The binder covered the surface of thioredoxin around its Trp-Cys-Met-Pro-Cys active-site motif, a largely nonpolar patch bordered by loops with exposed backbone and a few charged side chains.

Target sequence: MNKHLSDKNFELAIKENGNIVIDFWADWCMPCKMLEPILEEVEKELNIKLYKVNVDDYPNLAEKYNILSIPTLLCFKNGSLVGRITGAMPKQRLYSKLKEIFEL

Starting minibinder, 66 residues: MESELEKRVKKKAKELQEFFKSMGVENVEPVIKEYDPNRLTLQFSKFLVTIHFEDDDEWVEVRRLR

A model of the two together, with the target as the first chain:
């Protein structure tokens, strides 16, 4: 499945088995761009699946999940929303928060 | 700590201003909207940037106003 989600495949992605992280971002968000490489590292280290949603391309998805500021990570575990993280934080802090949310 | 914190804030604000300018945003002078020991909110045109301070870490979120 394409890493960049649309309104057509978002629901399929969040219903996948395992630990899913949806990164809401935009081109005007400097911290979103800085967070991306950190998320790629954490994706491999924690065996999570990372997807991205551009809030300018899909504002309806951002509204549906009350995405007020970015970056925001929505965390789904086996189809259920189990947490969210707002803001671009240092890798170690992000790593710890994701482990807590996913109970790893 | 006022001098070191002010230096960090000015550096971050300058980086953000330059970033927004490169994106074509007009009127990129920062305006302080909220300030306390643990967070600072700056407005650049229609963008609110909140910088969180915790220990030696900082992290950033952005909201677009409409």
């Amino acid at each position: 499945m394409n890493k960049h989600l649309s309104d057509k495949n978002f629901e399929l992605a969040i219903k996948e088995n395992g630990n899913i992280v949806i990164d809401f971002w935009a081109d005007w968000c400097m911290p979103c761009k800085m967070l991306e490489p950190i998320l790629e590292e954490v994706e491999k280290e924690l065996n999570i699946k990372l997807y991205k949603v551009n809030v300018d391309d899909y504002p309806n998805l951002a509204e549906k999940y009350n995405i007020l500021s970015i970056p925001t990570l929505l965390c789904f575990k086996n189809g259920s929303l189990v947490g969210r993280i707002t803001g671009a934080m240092p890798k170690q802090r992000l790593y710890s928060k994701l482990k807590e949310i996913f109970e790893l | 700590m006022e001098s070191e914190l002010e230096k960090r804030v000015k550096k971050k604000a300058k980086e953000l201003q330059e970033f927004f300018k490169s994106m074509g945003v007009e009127n990129v002078e920062p305006v302080i909207k909220e300030y306390d020991p643990n967070r600072l909110t700056l407005q650049f045109s229609k963008f609110l940037v909140t910088i969180h301070f915790e220990d030696d870490d900082e992290w950033v979120e952005v909201r677009r106003l409409r």

All structures, and all verdicts on whether binding rose, fell or held, were computed rather than measured.

At the start, the binder's first helix lay against target Trp28, Met30 and their neighbors. Its fourth strand formed backbone hydrogen bonds with target Ile70 and Ala88, flanked by salt bridges to target Arg93 and Asp56. Each design was built from the current lead, initially this sequence, and compared with it.

Leu16Val + Arg63Pro made the modelled interaction much weaker. Binder Leu16, in the first helix, had touched target Met30, while binder Arg63, in the fourth strand, had rested against target Leu68 and Ser69. The variant could not be placed reliably. Proline lacks a backbone NH and may have distorted the strand, while valine is shorter than leucine and less suited to a helix, so either swap could have contributed.

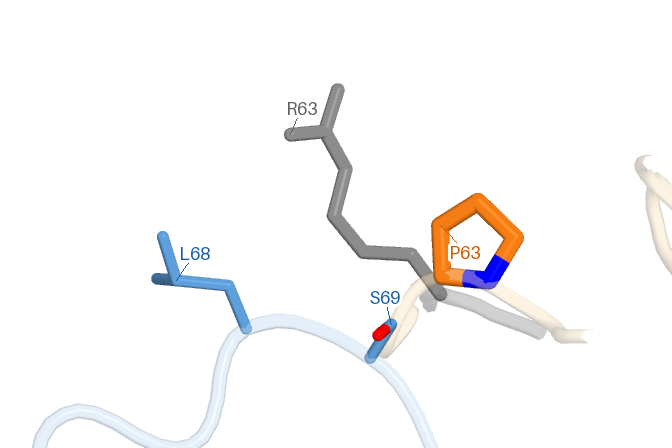
Arg63Pro near target Leu68 and Ser69, with the old side chain gray, the new one orange and target residues blue. In every panel, a dashed line is a polar contact in that particular model; the text follows the consensus of the predictions, so the two can differ.

Phe47Met was strongly disfavored by the calculation. Binder Phe47 had reached from the third strand to target Trp28, and with methionine no dependable complex emerged. A flexible chain was probably a poor substitute for a flat ring against the indole.

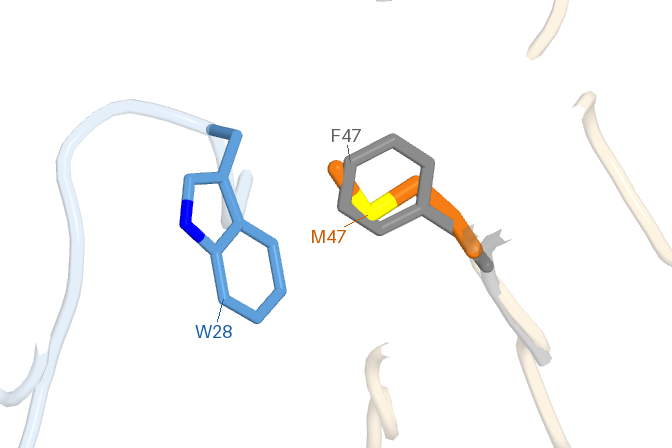
Phe47Met beside target Trp28.

With Val62Arg, the modelled interaction became far weaker. Binder Val62, in the fourth strand, had nestled against target Trp28, Cys29 and Pro31 while its backbone bonded to target Ile70. The variant's placement was uncertain, suggesting that this nonpolar spot could not accommodate a long, charged side chain.

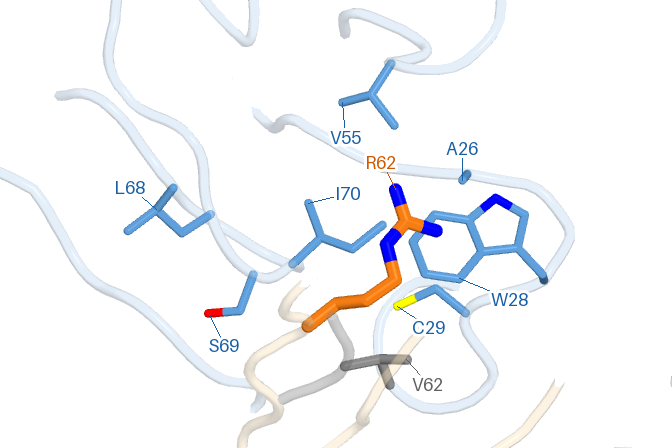
Val62Arg laid onto the earlier pose, near target Trp28, Cys29 and Ile70.

Phe47Met + Glu61Asn was also heavily disfavored. Binder Glu61, in the fourth strand, had hydrogen-bonded to target Ser69 and touched target Thr86, but no trustworthy arrangement remained. Since Phe47Met alone had been very damaging, the effect of the shorter, neutral asparagine could not be read.

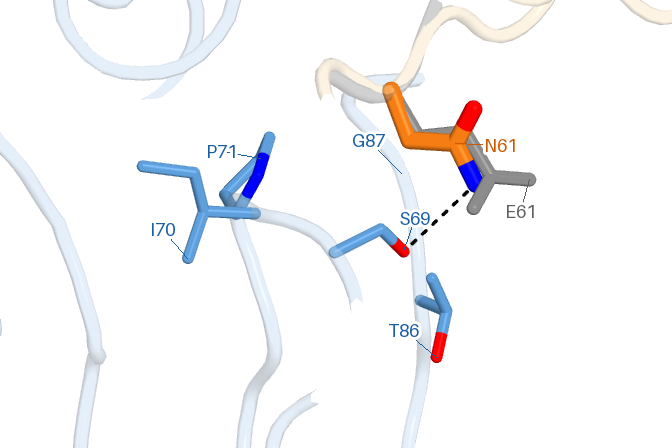
Glu61Asn near target Ser69, Ile70 and Thr86.

Leu16Phe strengthened the modelled interaction and became the current lead. Where leucine had met only target Met30, phenylalanine also reached target Pro31, and binder Met23 gained a contact with target Trp28. The broader ring plausibly covered more of the nonpolar active-site surface.

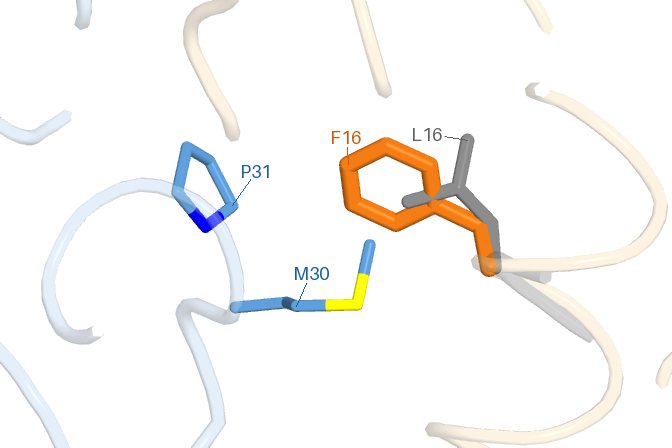
Leu16Phe beside target Met30 and Pro31.

Asp57Arg + Arg63Ser weakened the modelled interaction. In the fourth strand, binder Asp57 had formed a salt bridge with target Arg93, and the swap put two positive charges together instead. Binder Ser63 still touched target Ser69 but no longer reached Leu68. Repulsion and lost coverage were both plausible costs.

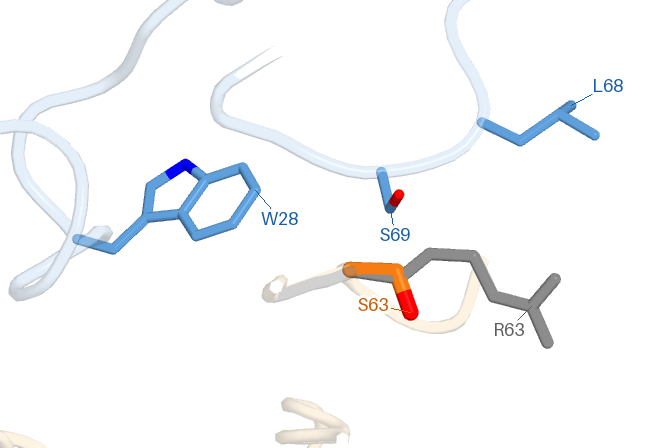
Arg63Ser near target Trp28, Leu68 and Ser69.

The calculation strongly disfavored Phe19His + Val62Ser. In the binder's first helix, His19 still touched target Trp28 and Met30 and added a hydrogen bond to the Trp28 backbone, but lost target Lys33. Binder Ser62 kept the backbone bond to target Ile70 while giving up valine's contacts with target Trp28, Cys29 and Pro31. Hydrogen bonding apparently did not repay the lost nonpolar contact, although neither swap was tested alone.

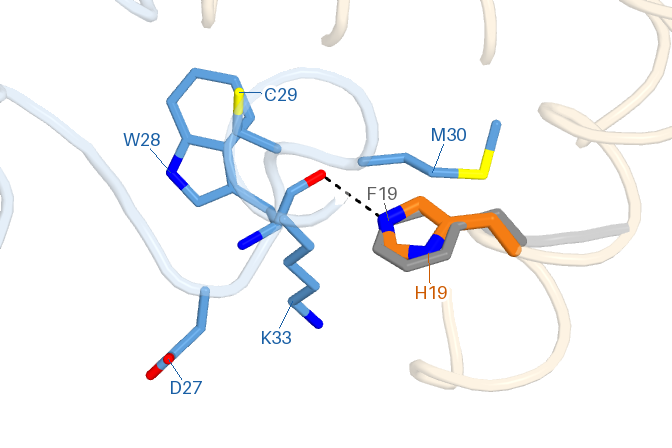
Phe19His near target Trp28, Met30 and Lys33.

Val60Ser was favored by the calculation and joined Leu16Phe in the current lead. Like valine, serine at this fourth-strand position touched target Pro31 and bonded through its backbone to target Ala88. Elsewhere, binder Asp55 gained a salt bridge with target Arg93, and binder Trp59 reached target Ala88 and Pro90. Binder Met23 lost target Trp28, and binder Glu61 lost its hydrogen bond to target Ser69. The smaller residue may have let this end of the strand settle more closely.

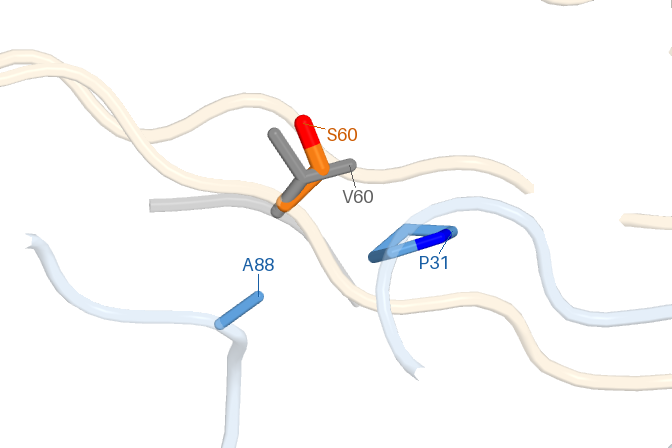
Val60Ser beside target Pro31 and Ala88.

Arg64Tyr left the modelled interaction about the same and was not kept. Tyrosine preserved this fourth-strand position's contact with target Trp28 but gave up the salt bridge to target Asp56, while binder Val62 picked up target Cys29. The salt bridge seemed either modest in value or offset by the new fit.

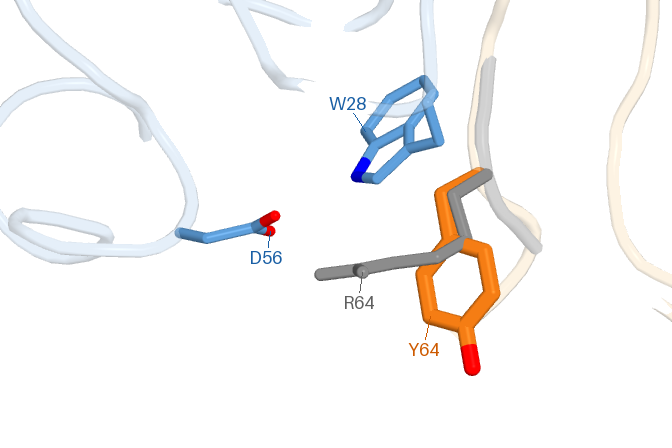
Arg64Tyr beside target Trp28 and Asp56.

Phe47Leu gave a weaker modelled interaction. Leucine still touched target Trp28, so simply making that contact was not enough. Its branched chain probably matched the indole less well than an aromatic ring did.

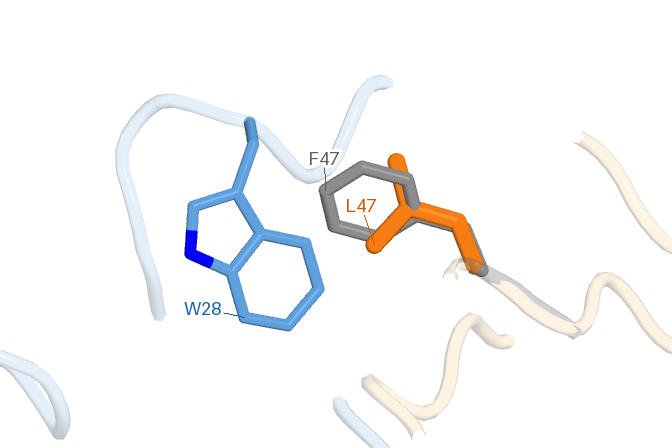
Phe47Leu beside target Trp28.

Phe47Val made the modelled interaction much weaker. Valine also met target Trp28, binder Glu61 regained its hydrogen bond to target Ser69, and binder Val62 added contacts with target Cys29 and Ile70. These gains did not explain the result. Together with methionine and leucine, valine pointed to a need for phenylalanine's size and flat shape.

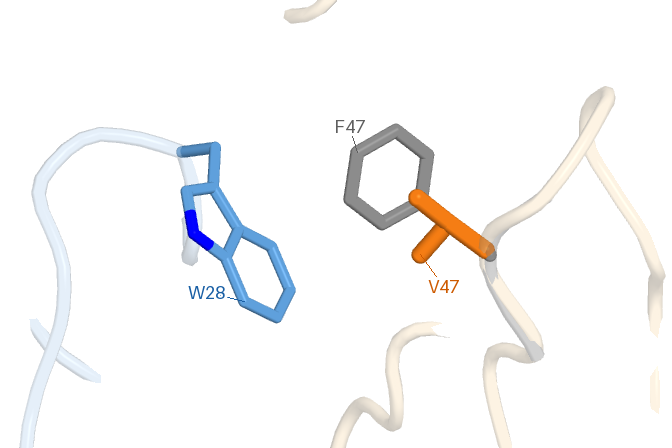
Phe47Val beside target Trp28.

Val62His was sharply disfavored. Valine had fitted against target Trp28 and Pro31, whereas the histidine variant found no convincing position on the target. A larger, polar ring may have crowded the site and disturbed the backbone pairing with target Ile70.

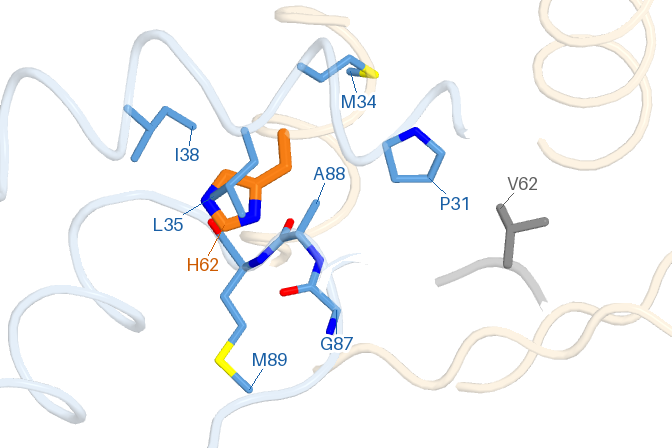
Val62His laid onto the earlier pose, with target Pro31, Met34 and Ala88 among the residues drawn.

After Phe20Ile + Arg64Phe, the modelled interaction was far weaker. Binder Phe20, in the first helix, had only grazed target Trp28, while binder Arg64 had engaged target Trp28 and Asp56. The new complex was too uncertain to interpret. Tolerance of tyrosine at position 64 cast suspicion on Phe20Ile, perhaps through the binder's internal packing, but that swap was not isolated.

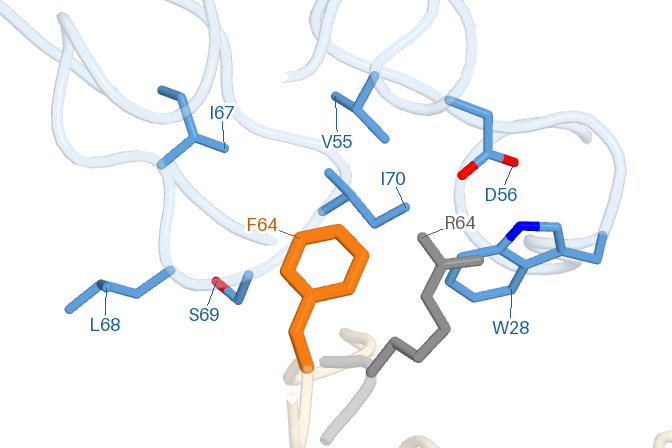
Arg64Phe near target Trp28, Asp56 and Ile70.

Phe16Val greatly weakened the modelled interaction. The ring had covered target Met30 and Pro31, but valine merely brushed Met30. Binder Glu54 and Asp55 also lost their salt bridges to target Arg93, and binder Trp59 lost target Gly87, although binder Val62 gained target Cys29. Shrinking this helix residue seemed to shift the wider interface.

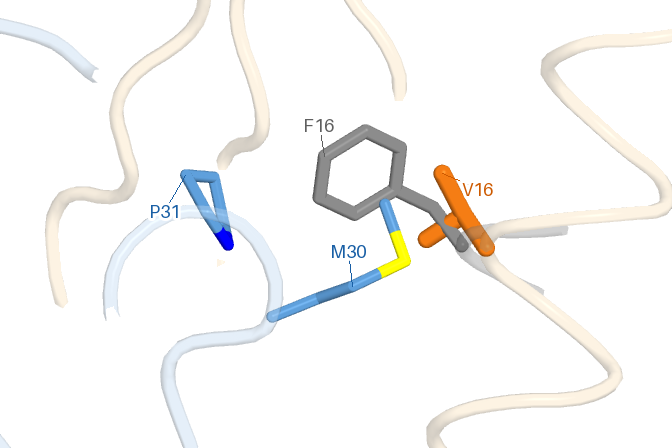
Phe16Val beside target Met30 and Pro31.

Glu15Leu made no appreciable difference to the calculation, and the current lead stayed. Both side chains at this first-helix position only skimmed target Met30, though binder Val62 gained target Cys29. The position was probably too peripheral for added hydrophobicity to matter.

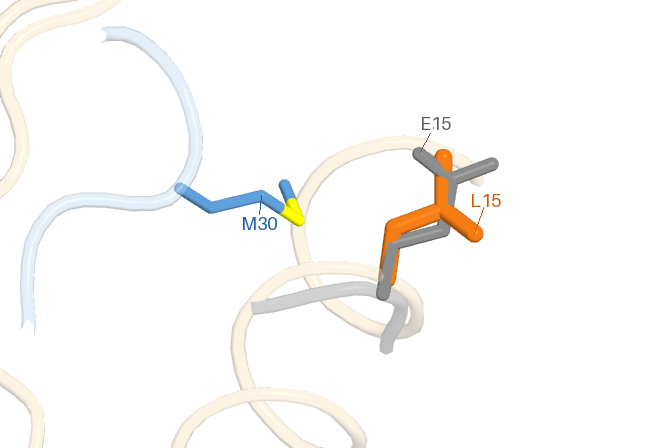
Glu15Leu near target Met30.

With Met23Leu + Asp36Leu, the modelled interaction grew stronger, and both swaps entered the current lead. In the first helix, binder Met23 had touched target Asp27, whereas leucine lay against target Trp28, a more natural partner for a nonpolar side chain. Binder position 36, in the first strand, had no persistent target contact before or after. The contacts pointed toward Leu23, but an indirect contribution from Leu36 remained possible.

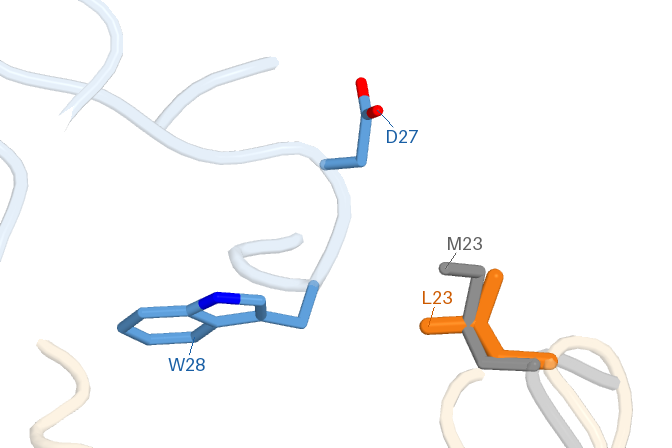
Met23Leu beside target Asp27 and Trp28.

Ser60Asn + Val62Gly was strongly disfavored by the calculation. Both binder positions had touched target Pro31, and they had supplied the backbone bonds to target Ala88 and Ile70. No reliable binding geometry was found afterward. Glycine removed a nonpolar side chain and may have loosened the strand, while asparagine's share was unknown.

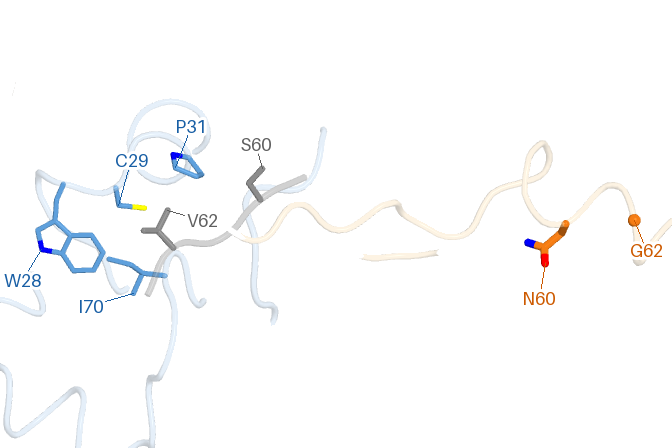
Ser60Asn + Val62Gly laid onto the earlier pose, near target Trp28, Cys29, Pro31 and Ile70.

Val62Lys left the modelled interaction much weaker. Valine's fit against target Trp28 and Pro31 gave way to a poorly defined complex. As with arginine, the likely problem was length and charge in a confined, nonpolar site.

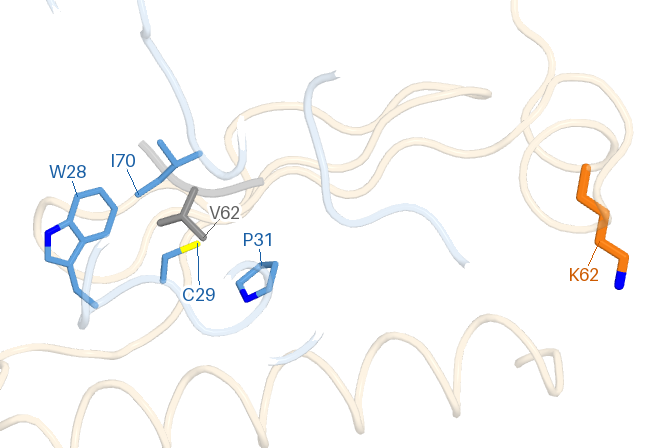
Val62Lys laid onto the earlier pose, near target Trp28, Cys29, Pro31 and Ile70.

Tyr35Phe was roughly neutral in the calculation and was not carried forward. Neither residue at this first-strand position made lasting contact with the target, consistent with the hydroxyl being dispensable.

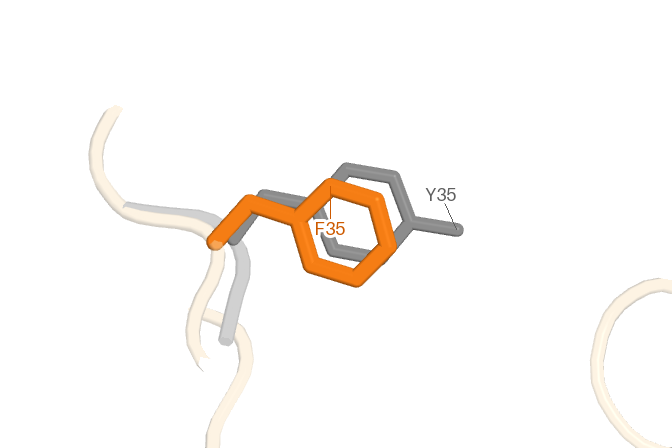
Tyr35Phe, with no target residue close enough to be drawn.

The best design overall carried Leu16Phe + Met23Leu + Asp36Leu + Val60Ser. Its interface was confidently predicted, and its modelled interaction was much stronger than the starting design's.

Final sequence: MESELEKRVKKKAKEFQEFFKSLGVENVEPVIKEYLPNRLTLQFSKFLVTIHFEDDDEWSEVRRLR

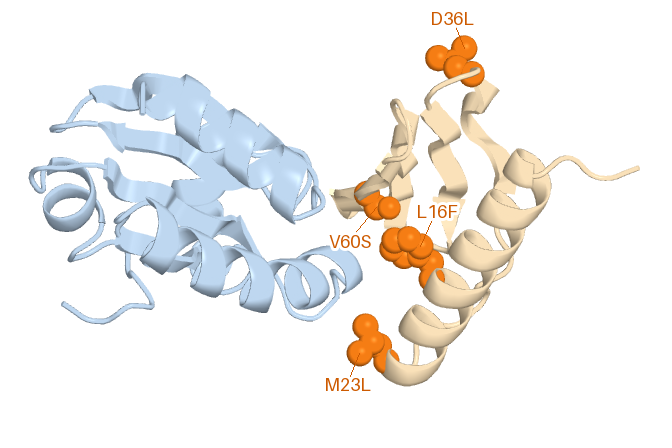
The whole final complex, with the target pale blue, the binder pale orange and side chains that differ from the start as orange spheres.

Taken together, the predictions favored a binder that covered target Trp28, Met30 and Pro31 with well-fitted nonpolar side chains: phenylalanine at binder positions 16 and 47 and compact valine at 62. Binder Phe19 and Leu23 belonged to the same cluster, though their support came only from paired swaps. The favored fourth strand kept its backbone bonds to target Ile70 and Ala88, with small serine at position 60 and Trp59 lying along the adjoining target loop. Acidic binder residues 54, 55 and 57 complemented target Arg93, while positions 15, 35 and 64 each tolerated the swap tried there alone. The predictions argued against small or nonaromatic replacements at 16 and 47 and against large polar or charged ones at 62. Less directly, they also disfavored serine or glycine at 62, proline within the pairing strand, and a positive charge facing target Arg93.